Q: The target is a bacterial polymerase nucleotidyl transferase domain-containing protein: MTGQNAFLERIINALEDANIPYMISGSIGSSFHGQPRATNDADIVIDPTVQQLSVFIESLGPEYYVSKEAAQQAIQNRSMFNVIDIQLGHKADLIVRKDRPYSQQEFLRKTRANFLGIDTYVLSPEDSILSKLEWSKGRQSQTQFKDALGVLIAQKDALDFDYLKKWAKELGIEDTLKNLFEEAIS

The starting minibinder is: QRLTPYERRLLDIYLYNRPSLVRAIESFIRDIERGRREGDGYYEDYVQQFRDFMPDLLAAIRKYQ

Structure prediction before any mutation:
Amino acid sequence: MTGQNAFLERIINALEDANIPYMISGSIGSSFHGQPRATNDADIVIDPTVQQLSVFIESLGPEYYVSKEAAQQAIQNRSMFNVIDIQLGHKADLIVRKDRPYSQQEFLRKTRANFLGIDTYVLSPEDSILSKLEWSKGRQSQTQFKDALGVLIAQKDALDFDYLKKWAKELGIEDTLKNLFEEAIS
Amino acid sequence: QRLTPYERRLLDIYLYNRPSLVRAIESFIRDIERGRREGDGYYEDYVQQFRDFMPDLLAAIRKYQ
């Protein structure tokens, strides 16, 4: 067991104790569904109330650093804040779920899974692809595109392709999804 | 009452565990660089996190003296 896994488990336990809905996303999510790769950060989408967030932060205590101003702004603006294990230097990005239709759909589709011995919620494989492709439409993220390709190849026929195509259209990434499909067959 | 719990933790790292301080700073920088390079919608949030962290560390050091 690594210090990073213990840190992730601690954060998940604190979220569950505060009754905050959450899902693991980002490179941990794509590693779970597709091609594993080393990553230094945990990305966790959360949907807290103000009261739940306060309980969560208080429960972490002085072992962890959280900027009070950033946490307040994150809930107000539906943005993000960090939690840092000060002794080990591990960091998690806690991302407040956005209100747009896709983000609501993505969050509803989270599933219970076991990631490296940690019982947790993870985004769906389709949403791992879609979120990576949405990020990569910034044109400079070959890593995000490769992560999405890894999920597509690993999941293949298990994927809901109608769902992928529908939301790629809504997100404005249809061309990127077509490129991903073409890369997977070459 | 001089140090908040967060200030105490930051001071302890400064005094007794500088490798962990370096790792935390590197993690902030990695997020900022990734956000700038990839057009991450959270770039400004990454910058703000780092801007909050450094003054808290400095305040803890000042209060220790």
């Amino acid at each position: 067991m690594t210090g990073q896994n213990a840190f992730l488990e601690r954060i998940i336990n604190a979220l569950e104790d505060a009754n905050i809905p959450y899902m693991i996303s980002g490179s941990i999510g794509s590693s779970f569904h597709g091609q594993p790769r080393a990553t230094n950060d945990a990305d966790i989408v959360i949907d807290p109330t103000v009261q739940q967030l306060s309980v969560f932060i208080e429960s972490l205590g002085p072992e962890y650093y959280v900027s009070k101003e950033a946490a307040q702004q994150a809930i107000q603006n539906r943005s993000m804040f960090n939690v840092i294990d000060i002794q080990l230097g591990h960091k998690a990005d806690l991302i407040v779920r956005k209100d747009r239709p896709y983000s609501q759909q993505e969050f509803l589709r989270k599933t219970r899974a076991n990631f490296l011995g940690i019982d947790t919620y993870v985004l769906s494989p389709e949403d791992s692809i879609l979120s990576k492709l949405e990020w990569s439409k910034g044109r400079q993220s070959q890593t995000q595109f490769k992560d999405a390709l890894g999920v597509l190849i690993a999941q293949k026929d298990a994927l809901d392709f109608d769902y992928l195509k529908k939301w790629a259209k809504e997100l404005g990434i249809e061309d990127t999804l077509k490129n991903l499909f073409e890369e997977a067959i070459s | 009452q001089r140090l908040t719990p967060y200030e105490r933790r930051l001071l302890d790292i400064y005094l007794y565990n500088r490798p962990s301080l370096v790792r935390a700073i590197e993690s902030f920088i990695r997020d900022i660089e990734r956000g700038r390079r990839e057009g991450d919608g959270y770039y400004e949030d990454y910058v703000q996190q780092f801007r909050d962290f450094m003054p808290d560390l400095l305040a803890a050091i000042r209060k220790y003296q």

The structures and binding effects here all come from computation, not measurement.

Is the binder with R9L+Q49E predicted to be weaker or stronger?

A: Weaker, by prediction. R9L replaces a positive side chain on the binder's first helix with a hydrophobic one, and Q49E puts an acid on its third helix. Both make the binder more negative, but neither design has a reliable placement on the target, so contacts can't explain the loss. The starting design remains the parent, the best so far, on which each trial builds.

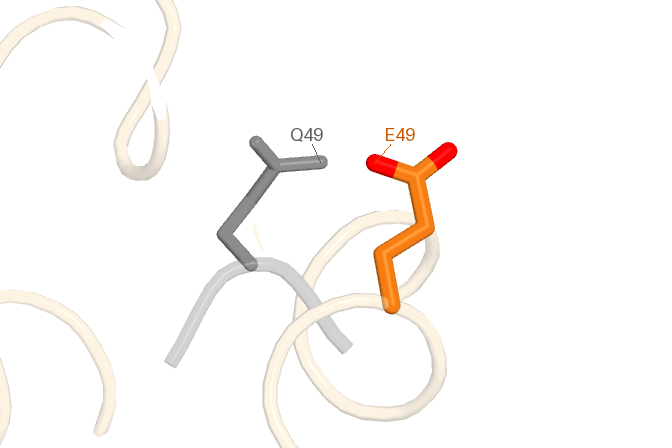
Q49E, with the old binder laid onto the new pose, the old side chain gray and the new one orange; target residues are blue in close-ups, though none is near enough to appear here. In every panel, a dashed line is a polar contact in that particular model; the text follows the consensus of the predictions, so the two can differ.

Q: Would you rate R9F+E38D as positive, negative or null for affinity?

A: Null, most likely, as the predictions are about level. Binder position 9 trades its charge for an aromatic ring, and the acid at 38, on the second helix, gets shorter. The binding geometry is still uncertain, and neither swap is kept.

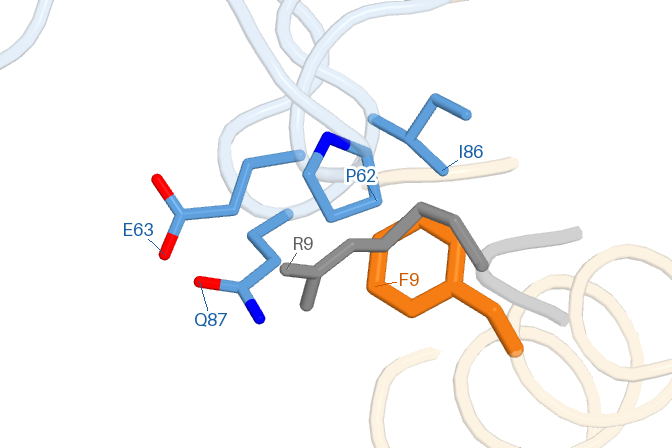
R9F, shown with target residues P62, E63, I86 and Q87.

Q: Any binding benefit from S20G+E38D?

A: No predicted benefit, and no harm. Alongside the shorter acid, the binder's second helix loses a hydroxyl at position 20 and gains a flexible glycine. There are no trustworthy contacts to compare, and the parent stays.

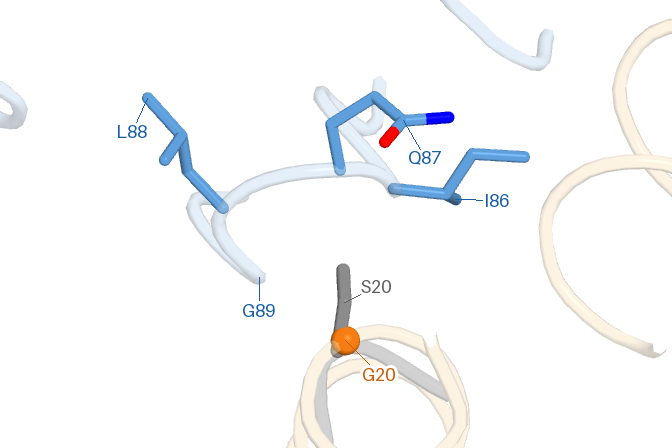
S20G, shown with target residues I86, Q87, L88 and G89.

Q: In which direction does Q49E alone push binding?

A: Downward, in the prediction. Glutamate is about the size of glutamine, so its negative charge is the likely problem, though no dependable pose shows why. This swap could also account for the loss with R9L+Q49E. It is dropped.

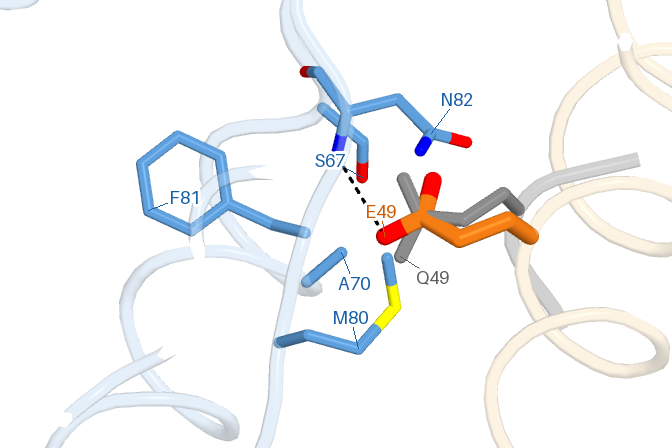
Q49E, shown with target residues S67, A70, M80, F81 and N82.

Q: Weaker or stronger with Y46E?

A: Predicted weaker. The binder's third helix gives up a large aromatic ring for another acid. Lost packing surface or added charge could be responsible, but with the placement unresolved, both are guesses. The parent keeps Y46.

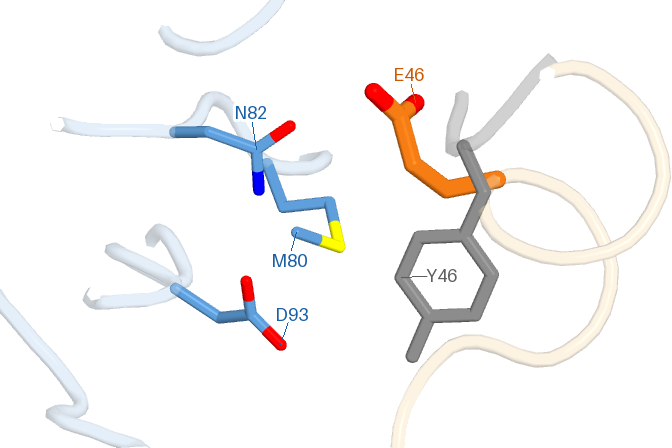
Y46E, shown with target residues M80, N82 and D93.

Q: How does Y6R+Q49N rate for affinity: positive, negative or null?

A: Positive, most likely, and the modelled complex now has a well-defined pose. On the binder's first helix, R6 lies against target Y65, and on its third, N49 rests against target F81 and N82. Arginine's long, flat-tipped side chain suits an aromatic neighbour, while asparagine offers a compact, neutral amide beside the target's strand. This trial can't divide the credit between them. Both swaps go into the new parent.

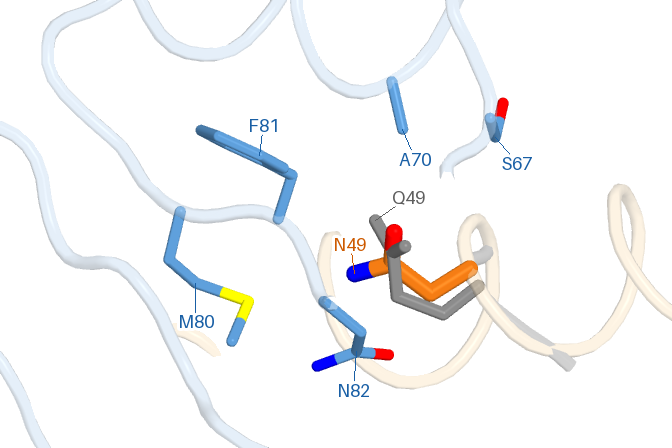
Q49N, shown with target residues S67, A70, M80, F81 and N82.

Q: Does R9N bring any binding benefit?

A: Neither benefit nor harm is predicted. The binder's R9 touches target P62 and I86 and forms a salt bridge with target E63. N9 gives up the bridge, keeps the I86 contact and hydrogen bonds to the backbone of P62. The new bond may offset the loss, or the bridge may be worth little. The parent is unchanged.

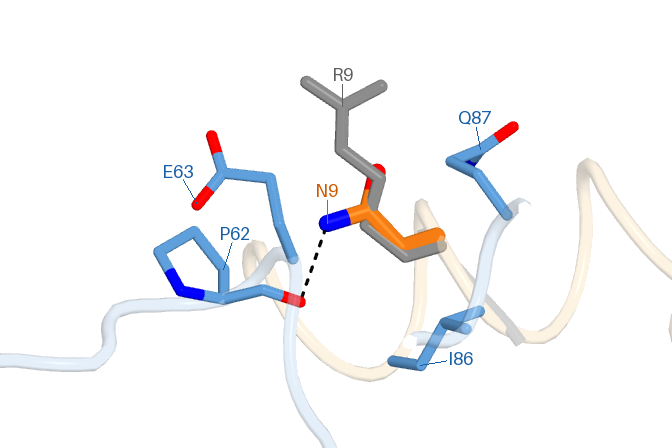
R9N, shown with target residues P62, E63, I86 and Q87.

Q: Which way does R23T+F28E move binding?

A: Sharply downward, by prediction, and the binder no longer has a reliable pose. Both positions are on its second helix. In the parent, R23 hydrogen bonds to the backbone of target L88 and touches target G89, while F28 sits against target I84 and K91. Threonine probably can't reach that backbone, and glutamate would put a charge against the hydrophobic I84. Either could be costly, and neither is kept.

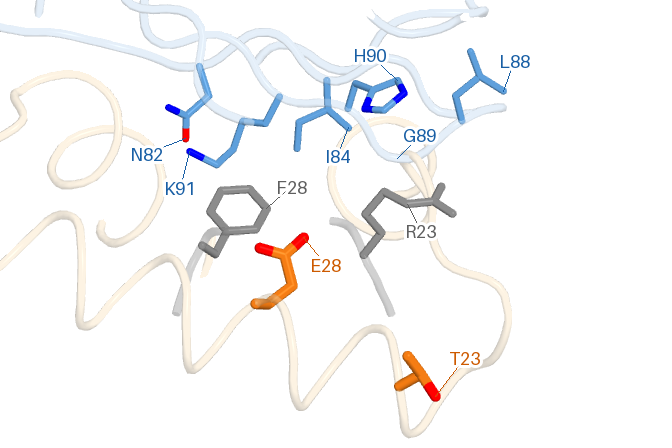
F28E and R23T, with the variant laid onto the earlier design's pose, beside target residues N82, I84, L88, G89, H90 and K91.

Q: Is the binder weaker or stronger with G41E?

A: Stronger, as computed. G41, in a binder loop, makes no consistent contact with the target, whereas E41 forms a salt bridge with target K98. That pairing is the likely source of the gain, and it suggests that extra negative charge can help where it has a positive partner. G41E joins the parent.

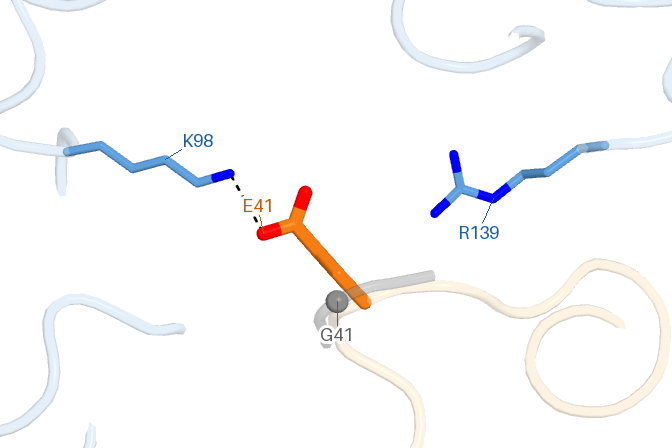
G41E, shown with target residues K98 and R139.

Q: Is N17Q+S27D positive, negative or null for affinity?

A: Negative, the prediction says. The binder's loop residue N17 hydrogen bonds to the backbone of target Q87, but the longer Q17 only grazes that residue. On the second helix, S27 sits against target K91, while D27 just brushes target G89 and K91, with no salt bridge despite the lysine's opposite charge. Binder D52 also ceases to sit near the like-charged target E69, but any relief seems outweighed by the looser fit. The parent stays.

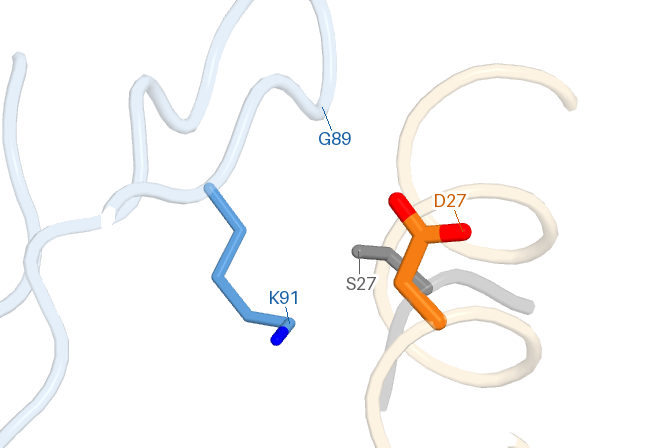
S27D, shown with target residues G89 and K91.

Q: Any benefit to binding from R9S+A24I?

A: Yes, a large predicted benefit. In this parent, R9 lies against target E63 and I86. S9 keeps the I86 contact and hydrogen bonds to the backbone of target P62. On the binder's second helix, A24 touches only target G89, while I24 also reaches target I84 and I86. Elsewhere, binder R6 gains contact with target P62 and a hydrogen bond to the backbone of target G61, and binder S20 trades its contact with target L88 for a bond to the I86 backbone.

Covering the target's isoleucines with a branched hydrophobic side chain is a plausible explanation, especially as R9N makes contacts like those of S9 without a gain. Still, neither swap is tested alone. Both are carried forward.

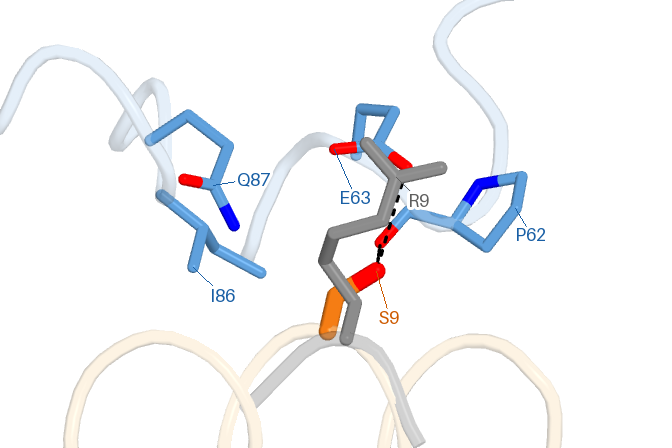
R9S, shown with target residues P62, E63, I86 and Q87.

Q: In which direction does R6K+F28I push binding?

A: Steeply downward, as modelled. The binder's R6 hydrogen bonds to the backbones of target G61 and Y64 and lies along target P62 and Y65, but K6 retains only the Y65 contact. Binder I28 still meets target K91 but loses the phenylalanine's contact with target I84.

Other contacts shift too. Binder I13 leaves target Q87, and binder S20 bonds to the target backbone at L88 instead of I86 and Q87. Binder E38 and D40 pick up target R139 and W135, respectively. The swaps preserve charge and hydrophobic character, so shape and hydrogen bonding probably matter at one or both positions. Neither is kept.

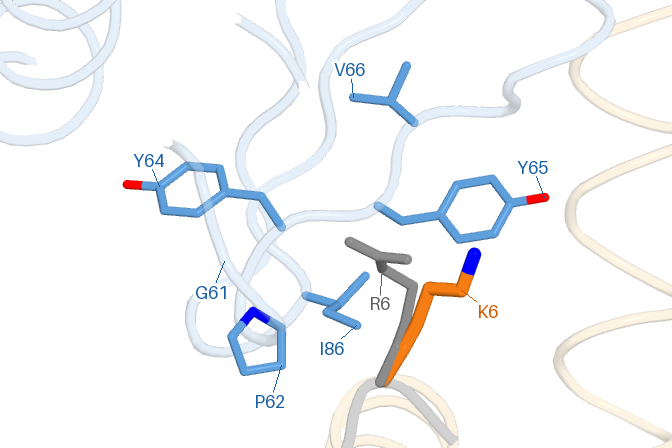
R6K, shown with target residues G61, P62, Y64, Y65, V66 and I86.

Q: Weaker or stronger: the binder with N49Q?

A: Neither, by prediction. Like N49, the binder's Q49 touches target F81 and N82 and bonds to the N82 backbone. It adds contact with target A70, while a backbone hydrogen bond from binder F53 to target Y65 disappears. Either neutral amide seems to serve, which hints that Y6R drives the gain from Y6R+Q49N, although the surrounding sequence now differs. The parent keeps N49.

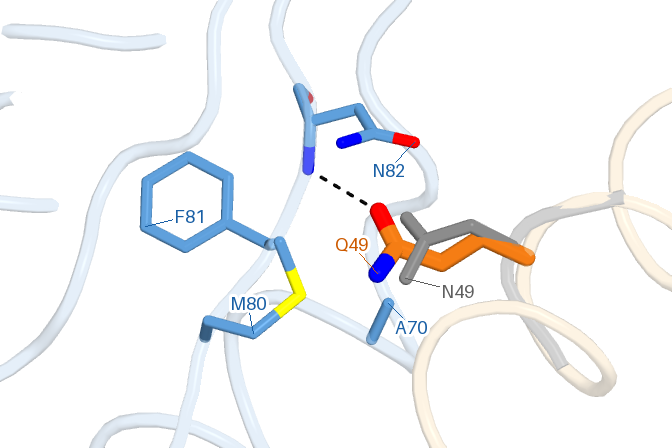
N49Q, shown with target residues A70, M80, F81 and N82.

Q: Would you call S27W positive, negative or null for affinity?

A: Negative, most likely, going by the prediction. The binder's S27 both touches target K91 and hydrogen bonds to it, and W27 keeps the contact without the bond. Binder F28 also loses touch with K91, and binder R34 loses its salt bridge to target D41. The bulky ring may be nudging this stretch of the second helix out of place. S27 stays.

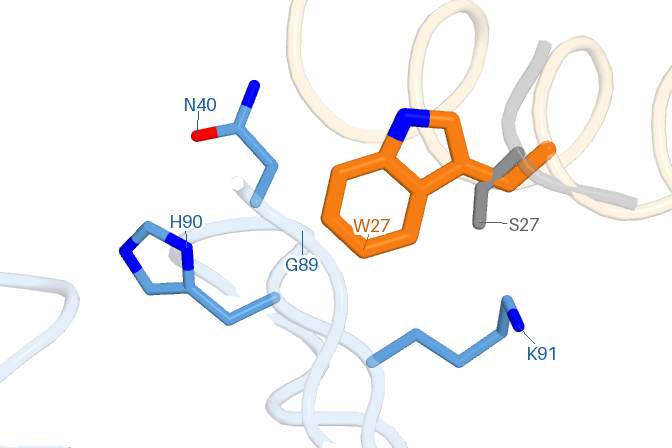
S27W, shown with target residues N40, G89, H90 and K91.

Q: Is there any binding benefit from F28I+R34K?

A: None. It's predicted to be a major liability. Where the binder's F28 rests on target I84 and K91, I28 only skims them and target N82. Further along the second helix, R34 pairs with target D41, whereas K34 lies against target W135 instead. Binder N49 moves its hydrogen bond from the backbone of target N82 to the side chain, and binder D52 is no longer near target E69.

Every variant that replaces F28 fares far worse, which suggests the ring matters, but each carries another swap that may share the blame. The parent stands.

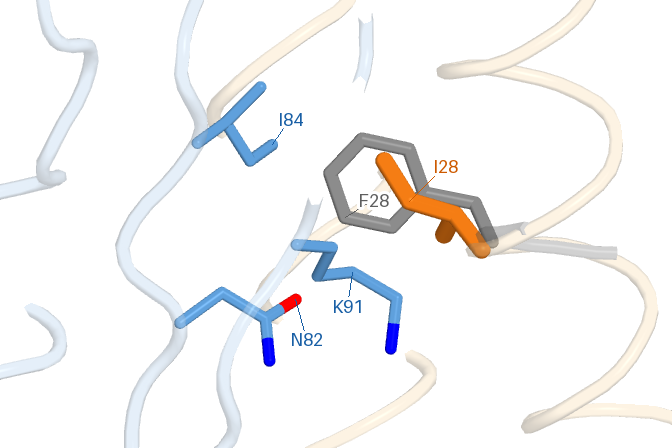
F28I, shown with target residues N82, I84 and K91.

Q: Which design comes out best overall?

A: The one carrying Y6R+R9S+A24I+G41E+Q49N, which has a confidently modelled interface and is predicted to bind far better than the start. Its sequence is: QRLTPRERSLLDIYLYNRPSLVRIIESFIRDIERGRREGDEYYEDYVQNFRDFMPDLLAAIRKYQ

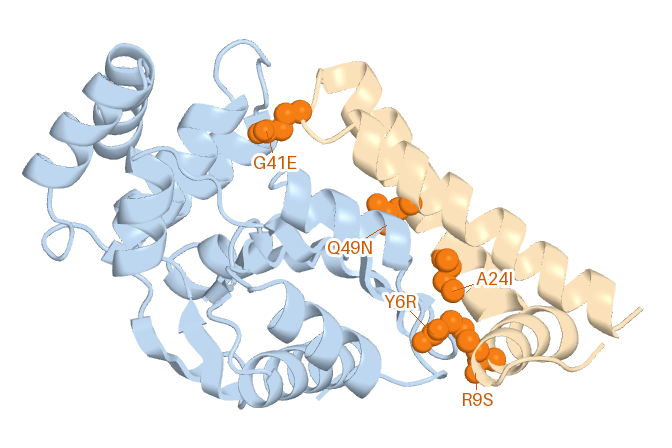
The whole final complex, with the target pale blue, the binder pale orange and the side chains that differ from the start as orange spheres.

Q: What does this target want from a binder?

A: The predictions favor hydrophobic cover for target I84 and I86, supplied by a branched side chain at binder position 24 and an aromatic ring at 28, with binder L10 and I13 alongside. Around that patch, they favor hydrogen bonds to the backbone of the target's loops, from arginine at binder positions 6 and 23 and small polar residues at 9, 17 and 20. A small hydroxyl at binder position 27 suits target K91.

Charges appear most useful when paired: binder E41 with target K98, binder R34 with target D41, and binder D31 with target K91. On the binder's third helix, the favored choices are tyrosine at 46, against target M80, and a neutral amide at 49, beside target F81 and N82.

The predictions argue against glutamate at binder position 46 or 49 and tryptophan at 27. With less certainty, because those swaps come in pairs, they also discourage aspartate at 27, lengthening N17, replacing F28 or R23, and treating lysine as a stand-in for R6 or R34.